Designing a nanobody against a GCN5-related N-acetyltransferase

The target is a GCN5-related N-acetyltransferase from Acidobacteriota: MTAERCTTRGKIRHTMGMNFRELNPSDAAAYWNVRLEALETEREAFGKAPEEFRVLSVEDMATRLRDMSDGSFCMGGFDGEALIGIATFIRETRVKEQHKAHIYGVYVKASHRGRGVGRALMQQVLDRARPQAGLDHILLAVATTNTTAFELYRSLGFETWGTEPHALRVGDKFVDEHQMVLRLR

The starting nanobody, numbered sequentially like the target: QVQLVESGGGLVQAGGSLRLSCAASGRISDSYPMGWFRQAPGKEREFVAVVIAKLGYTDYAHSVKGRFTISRDNAKNTVYLQMNSLKPEDTAVYYCAVGLFFYREHAYQYWGQGTQVTVSS

Predicted starting complex, target first:
């Protein structure tokens, strides 16, 4: 049995049958499909990108997965062969900044929410990140209105170091963001 | 991997113009964001401009809109920043960068060494 069951009543998010791994160029078509759903539901993550960003090809996704810098990766969560969750880990590459990394684009398909997939995905990202030499801390931002994600990140050890008012502009509205850090050292 | 080399910096009087170039060694997909950033002494690095050639997309920091123009020559694998109506506040080291994902400044993974721009009053 390759799946791990969590059995505490009232707290169960079933991730049985899920597997998690870094994406590679052969995952490009699946990745493209998940990104399409994410674009339709999380436009704030692409706030400055053009609306036509969704027309990027599967080949464009494959080259991006191939060309990531050392220490950076996209993590995928799979239900059998189906990709259903993604997260992007970006390690900074400039000499004076490479002790830092950022998590972006955390998304779980609507069909698989409420099942602990987001937590499992984030834990896999952190497990891949912790052994990296010279990495000091991991940063992320989350909309203050996204209480579910905020509570998840806190439960993983992220702490708020600031709240940026009007961090994003979406049409005529502003979105505040919690700026969060996980210290590894 | 990708090496980026900026050129075209220098000293110019306020109101003047400069054109920065960034040549990439190695293939850069035309779907990748290519951007310019700048950092003045004692200040944080800030975004200046971005182009995604495949999408015909450009964007600019508020402080440079209408004065700066970014463009890319895919055949020469080079991105340009035309800087007009320069002000002393534009004095900084200017960096070219290439990203694979267009999230935030921190997601740019390849950087040039920088070129100094000094605008005298």
């Amino acid at each position: 049995m390759t799946a791990e069951r969590c059995t505490t009543r009232g707290k169960i998010r079933h991730t049985m049958g899920m597997n998690f791994r870094e994406l590679n160029p052969s995952d490009a078509a699946a990745y493209w499909n998940v990104r399409l759903e994410a674009l339709e539901t999380e436009r704030e993550a692409f706030g400055k990108a053009p609306e036509e960003f969704r027309v990027l090809s599967v080949e464009d996704m494959a080259t991006r997965l191939r060309d990531m810098s050392d220490g950076s990766f996209c993590m995928g969560g799979f239900d059998g062969e189906a990709l259903i969750g993604i997260a992007t880990f970006i390690r900074e590459t400039r000499v004076k900044e490479q002790h830092k990394a950022h998590i972006y684009g955390v998304y779980v398909k609507a069909s698989h929410r409420g099942r602990g997939v987001g937590r499992a995905l984030m834990q896999q990202v952190l497990d891949r990140a912790r052994p990296q030499a010279g990495l000091d801390h991991i940063l992320l931002a989350v909309a203050t209105t996204n209480t579910t994600a905020f509570e998840l990140y806190r439960s993983l050890g992220f702490e708020t170091w600031g709240t940026e008012p009007h961090a994003l502009r979406v049409g005529d509205k502003f979105v505040d963001e919690h700026q969060m850090v996980l210290r590894l050292r | 991997q990708v090496q980026l080399v900026e050129s075209g910096g220098g000293l110019v009087q306020a109101g003047g113009s400069l054109r920065l170039s960034c040549a990439a060694s190695g293939r850069i997909s035309d779907s990748y964001p290519m951007g310019w950033f700048r950092q003045a002494p004692g200040k944080e690095r800030e975004f200046v401009a971005v182009v995604i050639a495949k999408l015909g997309y450009t964007d600019y920091a508020h402080s440079v809109k209408g004065r700066f123009t970014i463009s890319r020559d895919n055949a020469k694998n080079t991105v340009y920043l035309q800087m007009n109506s320069l002000k002393p506040e534009d004095t900084a080291v200017y960096y070219c960068a290439v990203g694979l994902f267009f999230y935030r400044e921190h997601a740019y993974q390849y950087w040039g060494q920088g070129t100094q721009v000094t605008v005298s009053s």

All structures and binding outcomes here are computed predictions, not laboratory measurements.

Round 1. Assume Tyr103Phe, Arg104Ser and His106Phe enter the binder's CDR3 loop. Does binding drop? Prediction: yes, sharply. Binder Arg104 forms a salt bridge with target Glu177, whereas the short, neutral serine only grazes target Phe46 and Tyr104. Losing that charge pair may matter, though the changes cannot be separated.

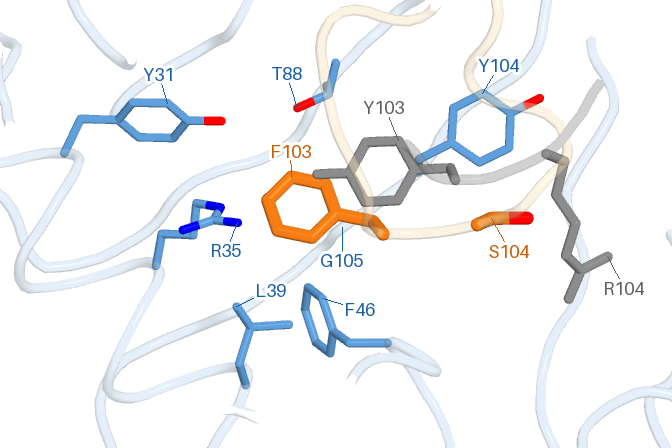
Tyr103Phe and Arg104Ser near target Arg35, Phe46 and Tyr104, with old side chains gray, new ones orange and target residues blue. Only one of the repeated predictions is pictured each time, with dashes for its possible hydrogen bonds; a bond that most other predictions lack is treated as absent in the text.

Round 2. True or false: Glu105Arg in CDR3 favors binding over the starting design. Prediction: false, it weakens binding. Neither side chain holds a lasting contact with the target. The effect may be indirect, since binder Phe101 and Tyr103 both lose touch with target Thr88.

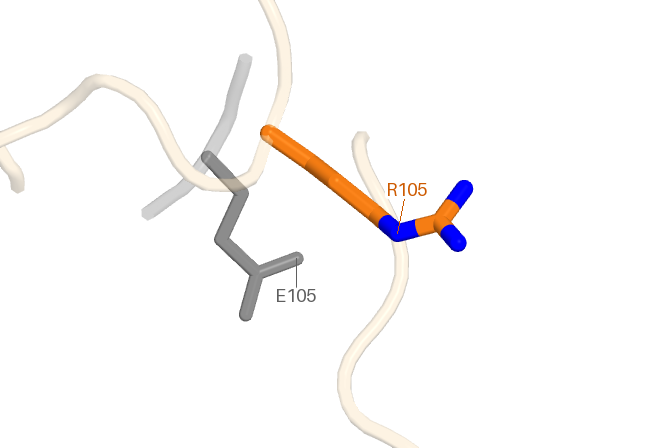
Glu105Arg, with no target residue near enough to draw.

Round 3. What would you expect from Phe101Trp, Arg104Ser and Ala107Ile in CDR3? Prediction: much weaker binding. The tryptophan reaches target Ile90 but gives up the phenylalanine's contacts with target Met68 and Cys74. The isoleucine also reaches Ile90, while the serine again sacrifices the bridge to target Glu177.

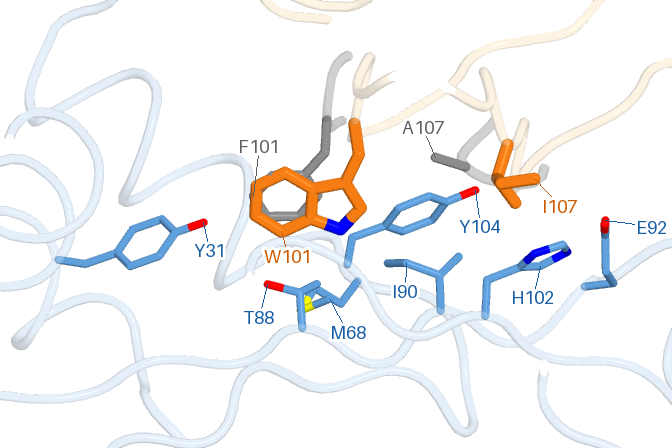
Phe101Trp and Ala107Ile near target Tyr31, Met68, Ile90 and Tyr104.

Round 4. Does Ala107Val alone leave less affinity than the starting design has? Prediction: yes, less. Valine keeps the alanine's contact with target Tyr104 and adds Ile90, a reasonable hydrophobic match. However, binder Tyr103 leaves target Thr88 and binder Arg104 leaves target Tyr104, which may outweigh the gain.

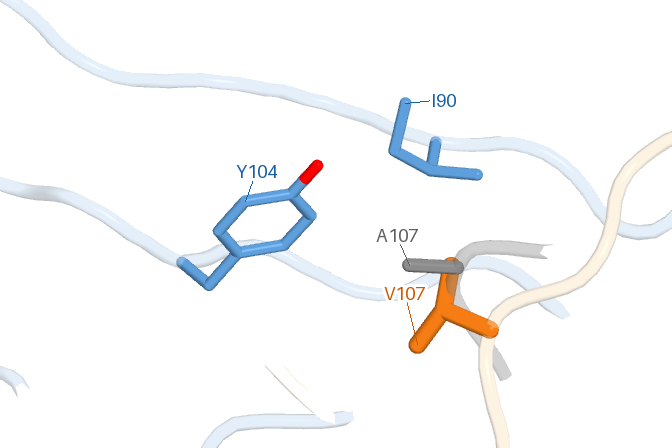
Ala107Val beside target Ile90 and Tyr104.

Round 5. Assume Tyr103Phe, Glu105Arg and Ala107Val arrive together. Does binding drop? Prediction: no, it rises, and all three carry forward. Binder Phe103 keeps the tyrosine's contacts with target Thr88, Tyr104 and Gly105 and adds Arg35. Binder Val107 reaches target Ile90, while binder Arg105 still has no partner. Two of these changes fail alone, so the benefit may come from Phe103 or from the combination.

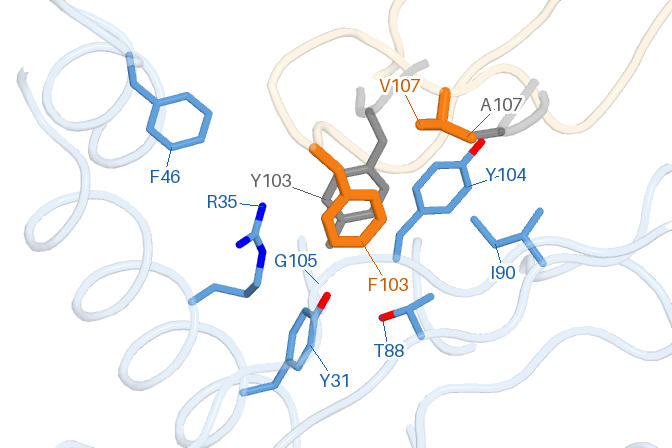
Tyr103Phe and Ala107Val among target Arg35, Thr88, Ile90 and Tyr104.

Round 6. True or false: Leu55Trp in CDR2, with Arg104Met and Arg105Lys, favors binding over the best design so far. Prediction: false, binding is far weaker. The variant cannot be placed reliably on the target, so its contacts are unknown. It removes the arginine paired with target Glu177 and puts a bulky ring where leucine meets target Val55, and either could hurt.

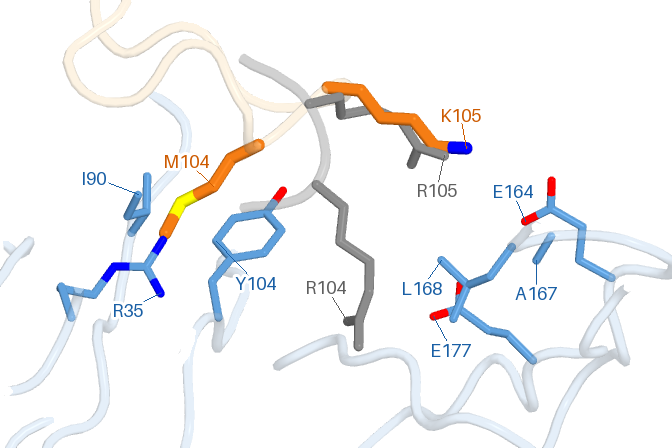
Arg104Met and Arg105Lys laid onto the earlier design's pose, near target Tyr104, Leu168 and Glu177.

Round 7. What would you expect from Ser31Trp in CDR1, with Arg104Glu and Tyr110Val in CDR3? Prediction: much weaker binding, with no dependable model of the complex. Before the changes, binder Ser31 hydrogen-bonds to target Arg64, and binder Tyr110 to the target backbone from Asp67 to Ser69. Glutamate at binder position 104 would also plausibly repel target Glu177.

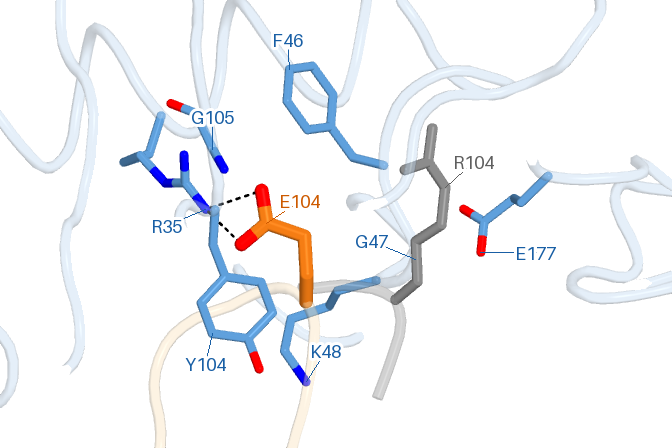
Arg104Glu near target Arg35, Phe46 and Glu177.

Round 8. Does a variant with Phe101Asp, Gln109Glu and Tyr110Asn in CDR3 retain less affinity than the best design so far? Prediction: yes, far less, and its placement is again uncertain. Binder Phe101 sits among target Tyr31, Met68 and Cys74, where burying a charge is probably costly. The other changes may disturb hydrogen bonds to the target backbone around Ser69.

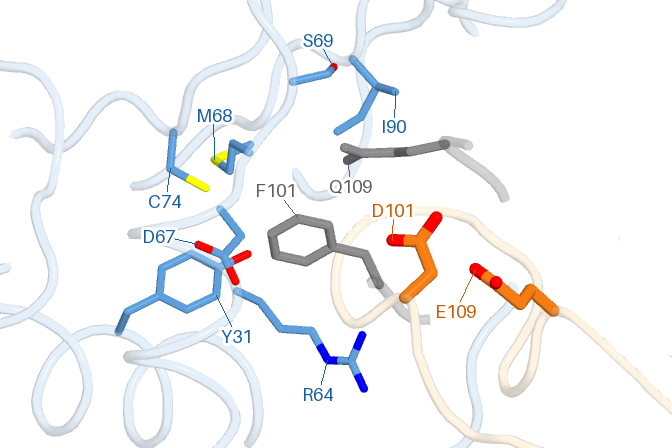
Phe101Asp and Gln109Glu near target Tyr31, Met68, Ser69 and Ile90.

Round 9. Assume His106Phe is introduced by itself. Does binding drop? Prediction: no, it rises, and the change is kept. The histidine has no persistent partner in the best design so far, whereas phenylalanine rests against target Phe53, as binder Ile52 now does too. Joining these hydrophobic surfaces probably helps. The same change is part of the round 1 loss, so its company matters.

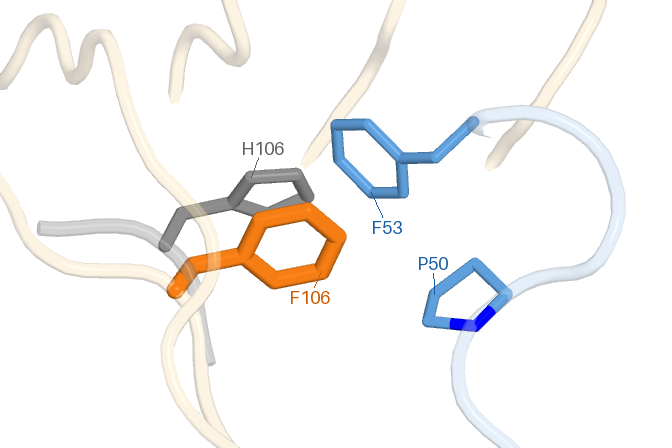
His106Phe beside target Pro50 and Phe53.

Round 10. True or false: Phe101Leu favors binding over the best design so far. Prediction: false, it weakens binding. The binder shifts, and leucine trades the ring's contacts with target Tyr31 and Met68 for Phe53 and a backbone hydrogen bond to Arg64. Binder Ser31 and Tyr32 lose hydrogen bonds to target Arg64 and Thr63, apparently without enough compensation.

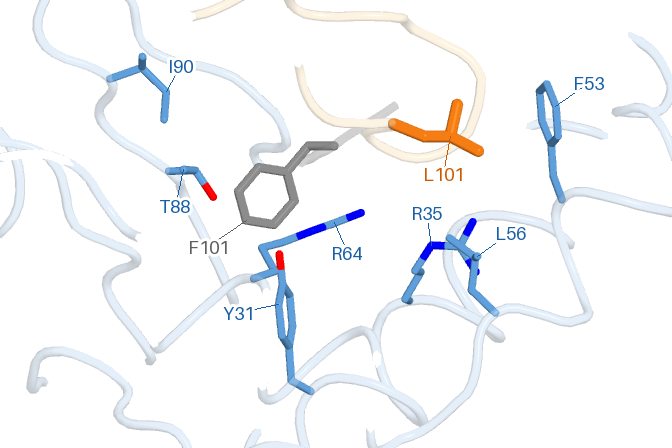
Phe101Leu near target Tyr31, Phe53 and Arg64.

Round 11. What would you expect from Phe101Leu with Phe102Val and Arg104Ile? Prediction: stronger binding, and all three carry forward. The binder shifts again. Its Leu101 and Ile104 both meet target Phe53, Ile104 also touches target Val170, and Val102 lies against target Tyr104, away from the phenylalanine's old place by Pro50.

Binder Arg104's salt bridge disappears, but binder Arg105 now pairs with target Glu177. This handover may explain why Arg104 can be replaced here, although neither Val102 nor Ile104 is tested alone.

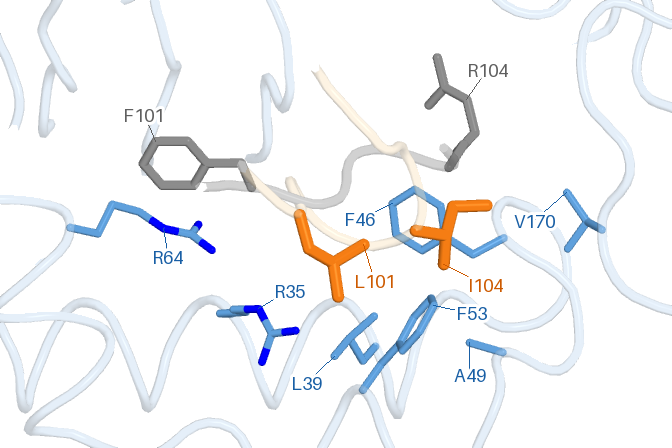
Arg104Ile and Phe101Leu near target Phe53, Arg64 and Val170.

Round 12. Does Tyr32His in CDR1 leave less affinity than the best design so far has? Prediction: yes, less. Histidine keeps the hydrogen bond to target Asp67 but loses the one to the Thr63 backbone, along with the contact with Arg64. Tyrosine's longer reach seems to suit this target helix.

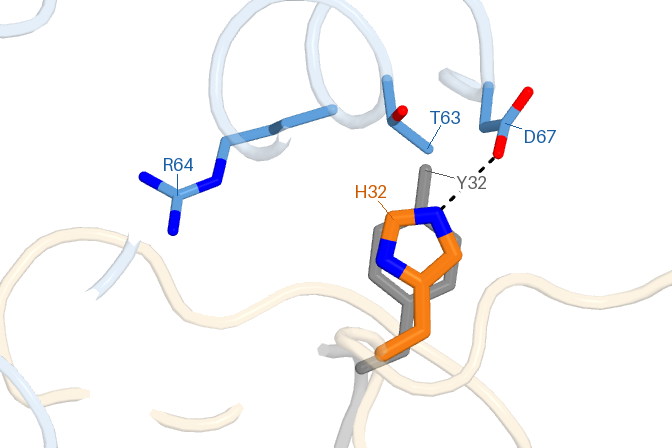
Tyr32His beside target Thr63, Arg64 and Asp67.

Round 13. Assume Arg105Met is introduced. Does binding drop? Prediction: yes, steeply. Methionine still touches target Tyr104 but loses Leu168 and cannot form the salt bridge to Glu177. Positive charge at this binder position, unhelpful in round 2, appears valuable now that it has a partner.

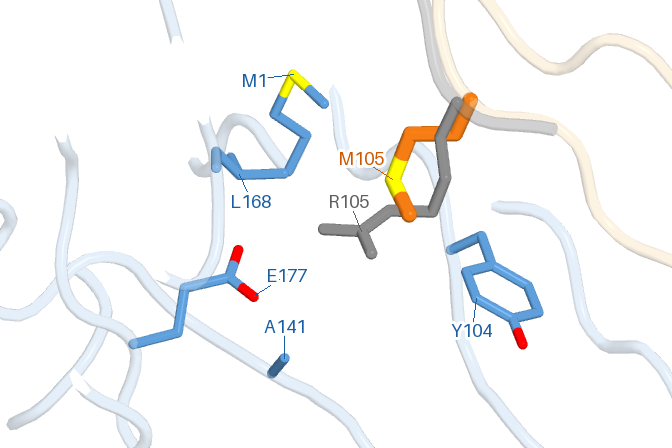
Arg105Met near target Tyr104, Leu168 and Glu177.

Round 14. True or false: Tyr57Arg in CDR2 favors binding over the best design so far. Prediction: false, binding is far weaker. Arginine gains a salt bridge to target Glu52 but abandons the ring's contacts with Pro50 and Phe53. Binder Phe106 also loses target Phe53. The charge pair seems a poor exchange for this hydrophobic cover.

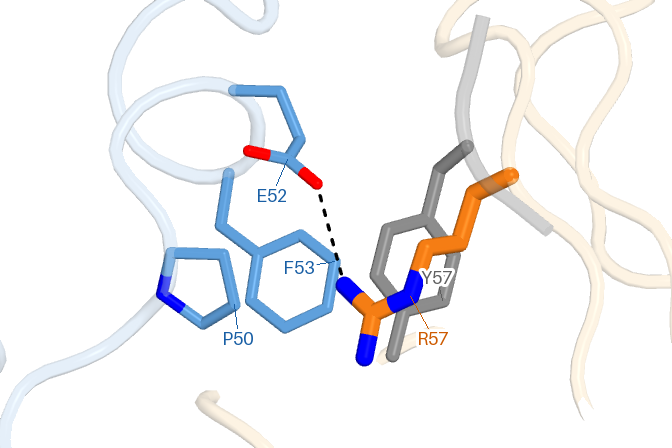
Tyr57Arg beside target Pro50, Glu52 and Phe53.

Round 15. What would you expect from Ser31Gly, Leu101Met and Val107Met? Prediction: much weaker binding. Glycine loses the serine's contact with target Asp60, yet both methionines keep their predecessors' partners, and binder Met101 adds target Leu56. The contacts do not readily explain so large a fall.

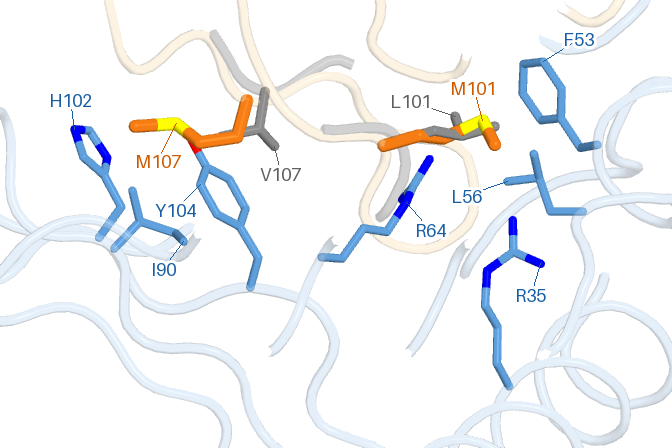
Leu101Met and Val107Met near target Phe53, Leu56, Ile90 and Tyr104.

Round 16. Does a variant with Leu55Thr, Phe103Asp and Ile104Tyr retain less affinity than the best design so far? Prediction: yes, far less. Aspartate bridges to target Arg35 but sits near negatively charged Glu42 and loses the ring's contacts with Ala38, Ile86 and Tyr107. Tyrosine gains a hydrogen bond to target Glu42, but both it and the threonine leave target Phe53. The new polar bonds probably cannot repay the lost hydrophobic contact.

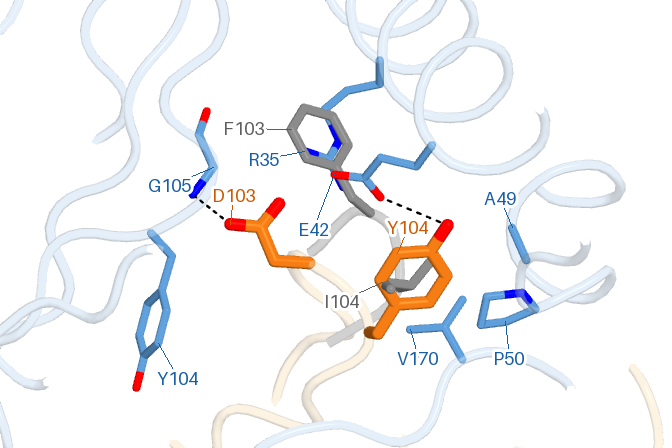
Phe103Asp and Ile104Tyr near target Arg35, Glu42, Pro50 and Val170.

The best design overall comes from round 11, has a confidently modelled interface and is predicted to bind far better than the start: QVQLVESGGGLVQAGGSLRLSCAASGRISDSYPMGWFRQAPGKEREFVAVVIAKLGYTDYAHSVKGRFTISRDNAKNTVYLQMNSLKPEDTAVYYCAVGLLVFIRFVYQYWGQGTQVTVSS

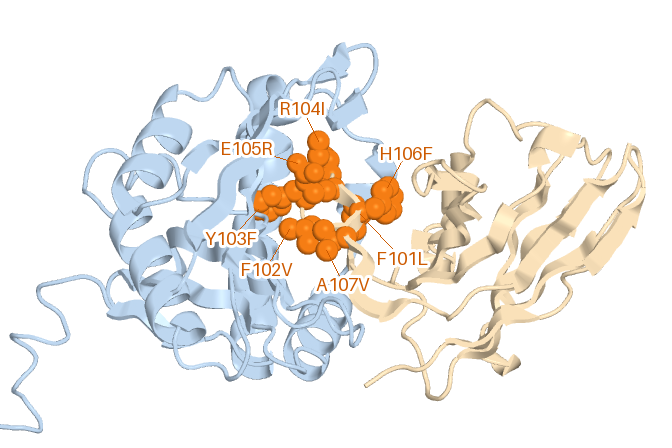
The final complex, with the target pale blue, the binder pale orange and side chains that differ from the start as orange spheres.

The predictions favor hydrophobic cover around target Phe53, supplied by binder Leu55, Tyr57, Leu101, Ile104 and Phe106. They also favor an aromatic ring at binder position 103, between target Arg35, Ile86 and Tyr107. Small hydrophobic side chains at binder positions 102 and 107 lie against target Tyr104, though these and Leu101 succeed only in combinations.

On the polar side, the predictions favor an arginine within reach of target Glu177, here binder Arg105, and binder Tyr32 hydrogen-bonding to target Thr63 and Asp67. Binder Lys54 pairs with target Asp60, and binder Gln109 and Tyr110 hydrogen-bond near target Asp70 and Ser72, but none is tested alone. The designs to avoid, by these predictions, leave Glu177 unpaired or replace well-seated rings with charged side chains, even when a new salt bridge results.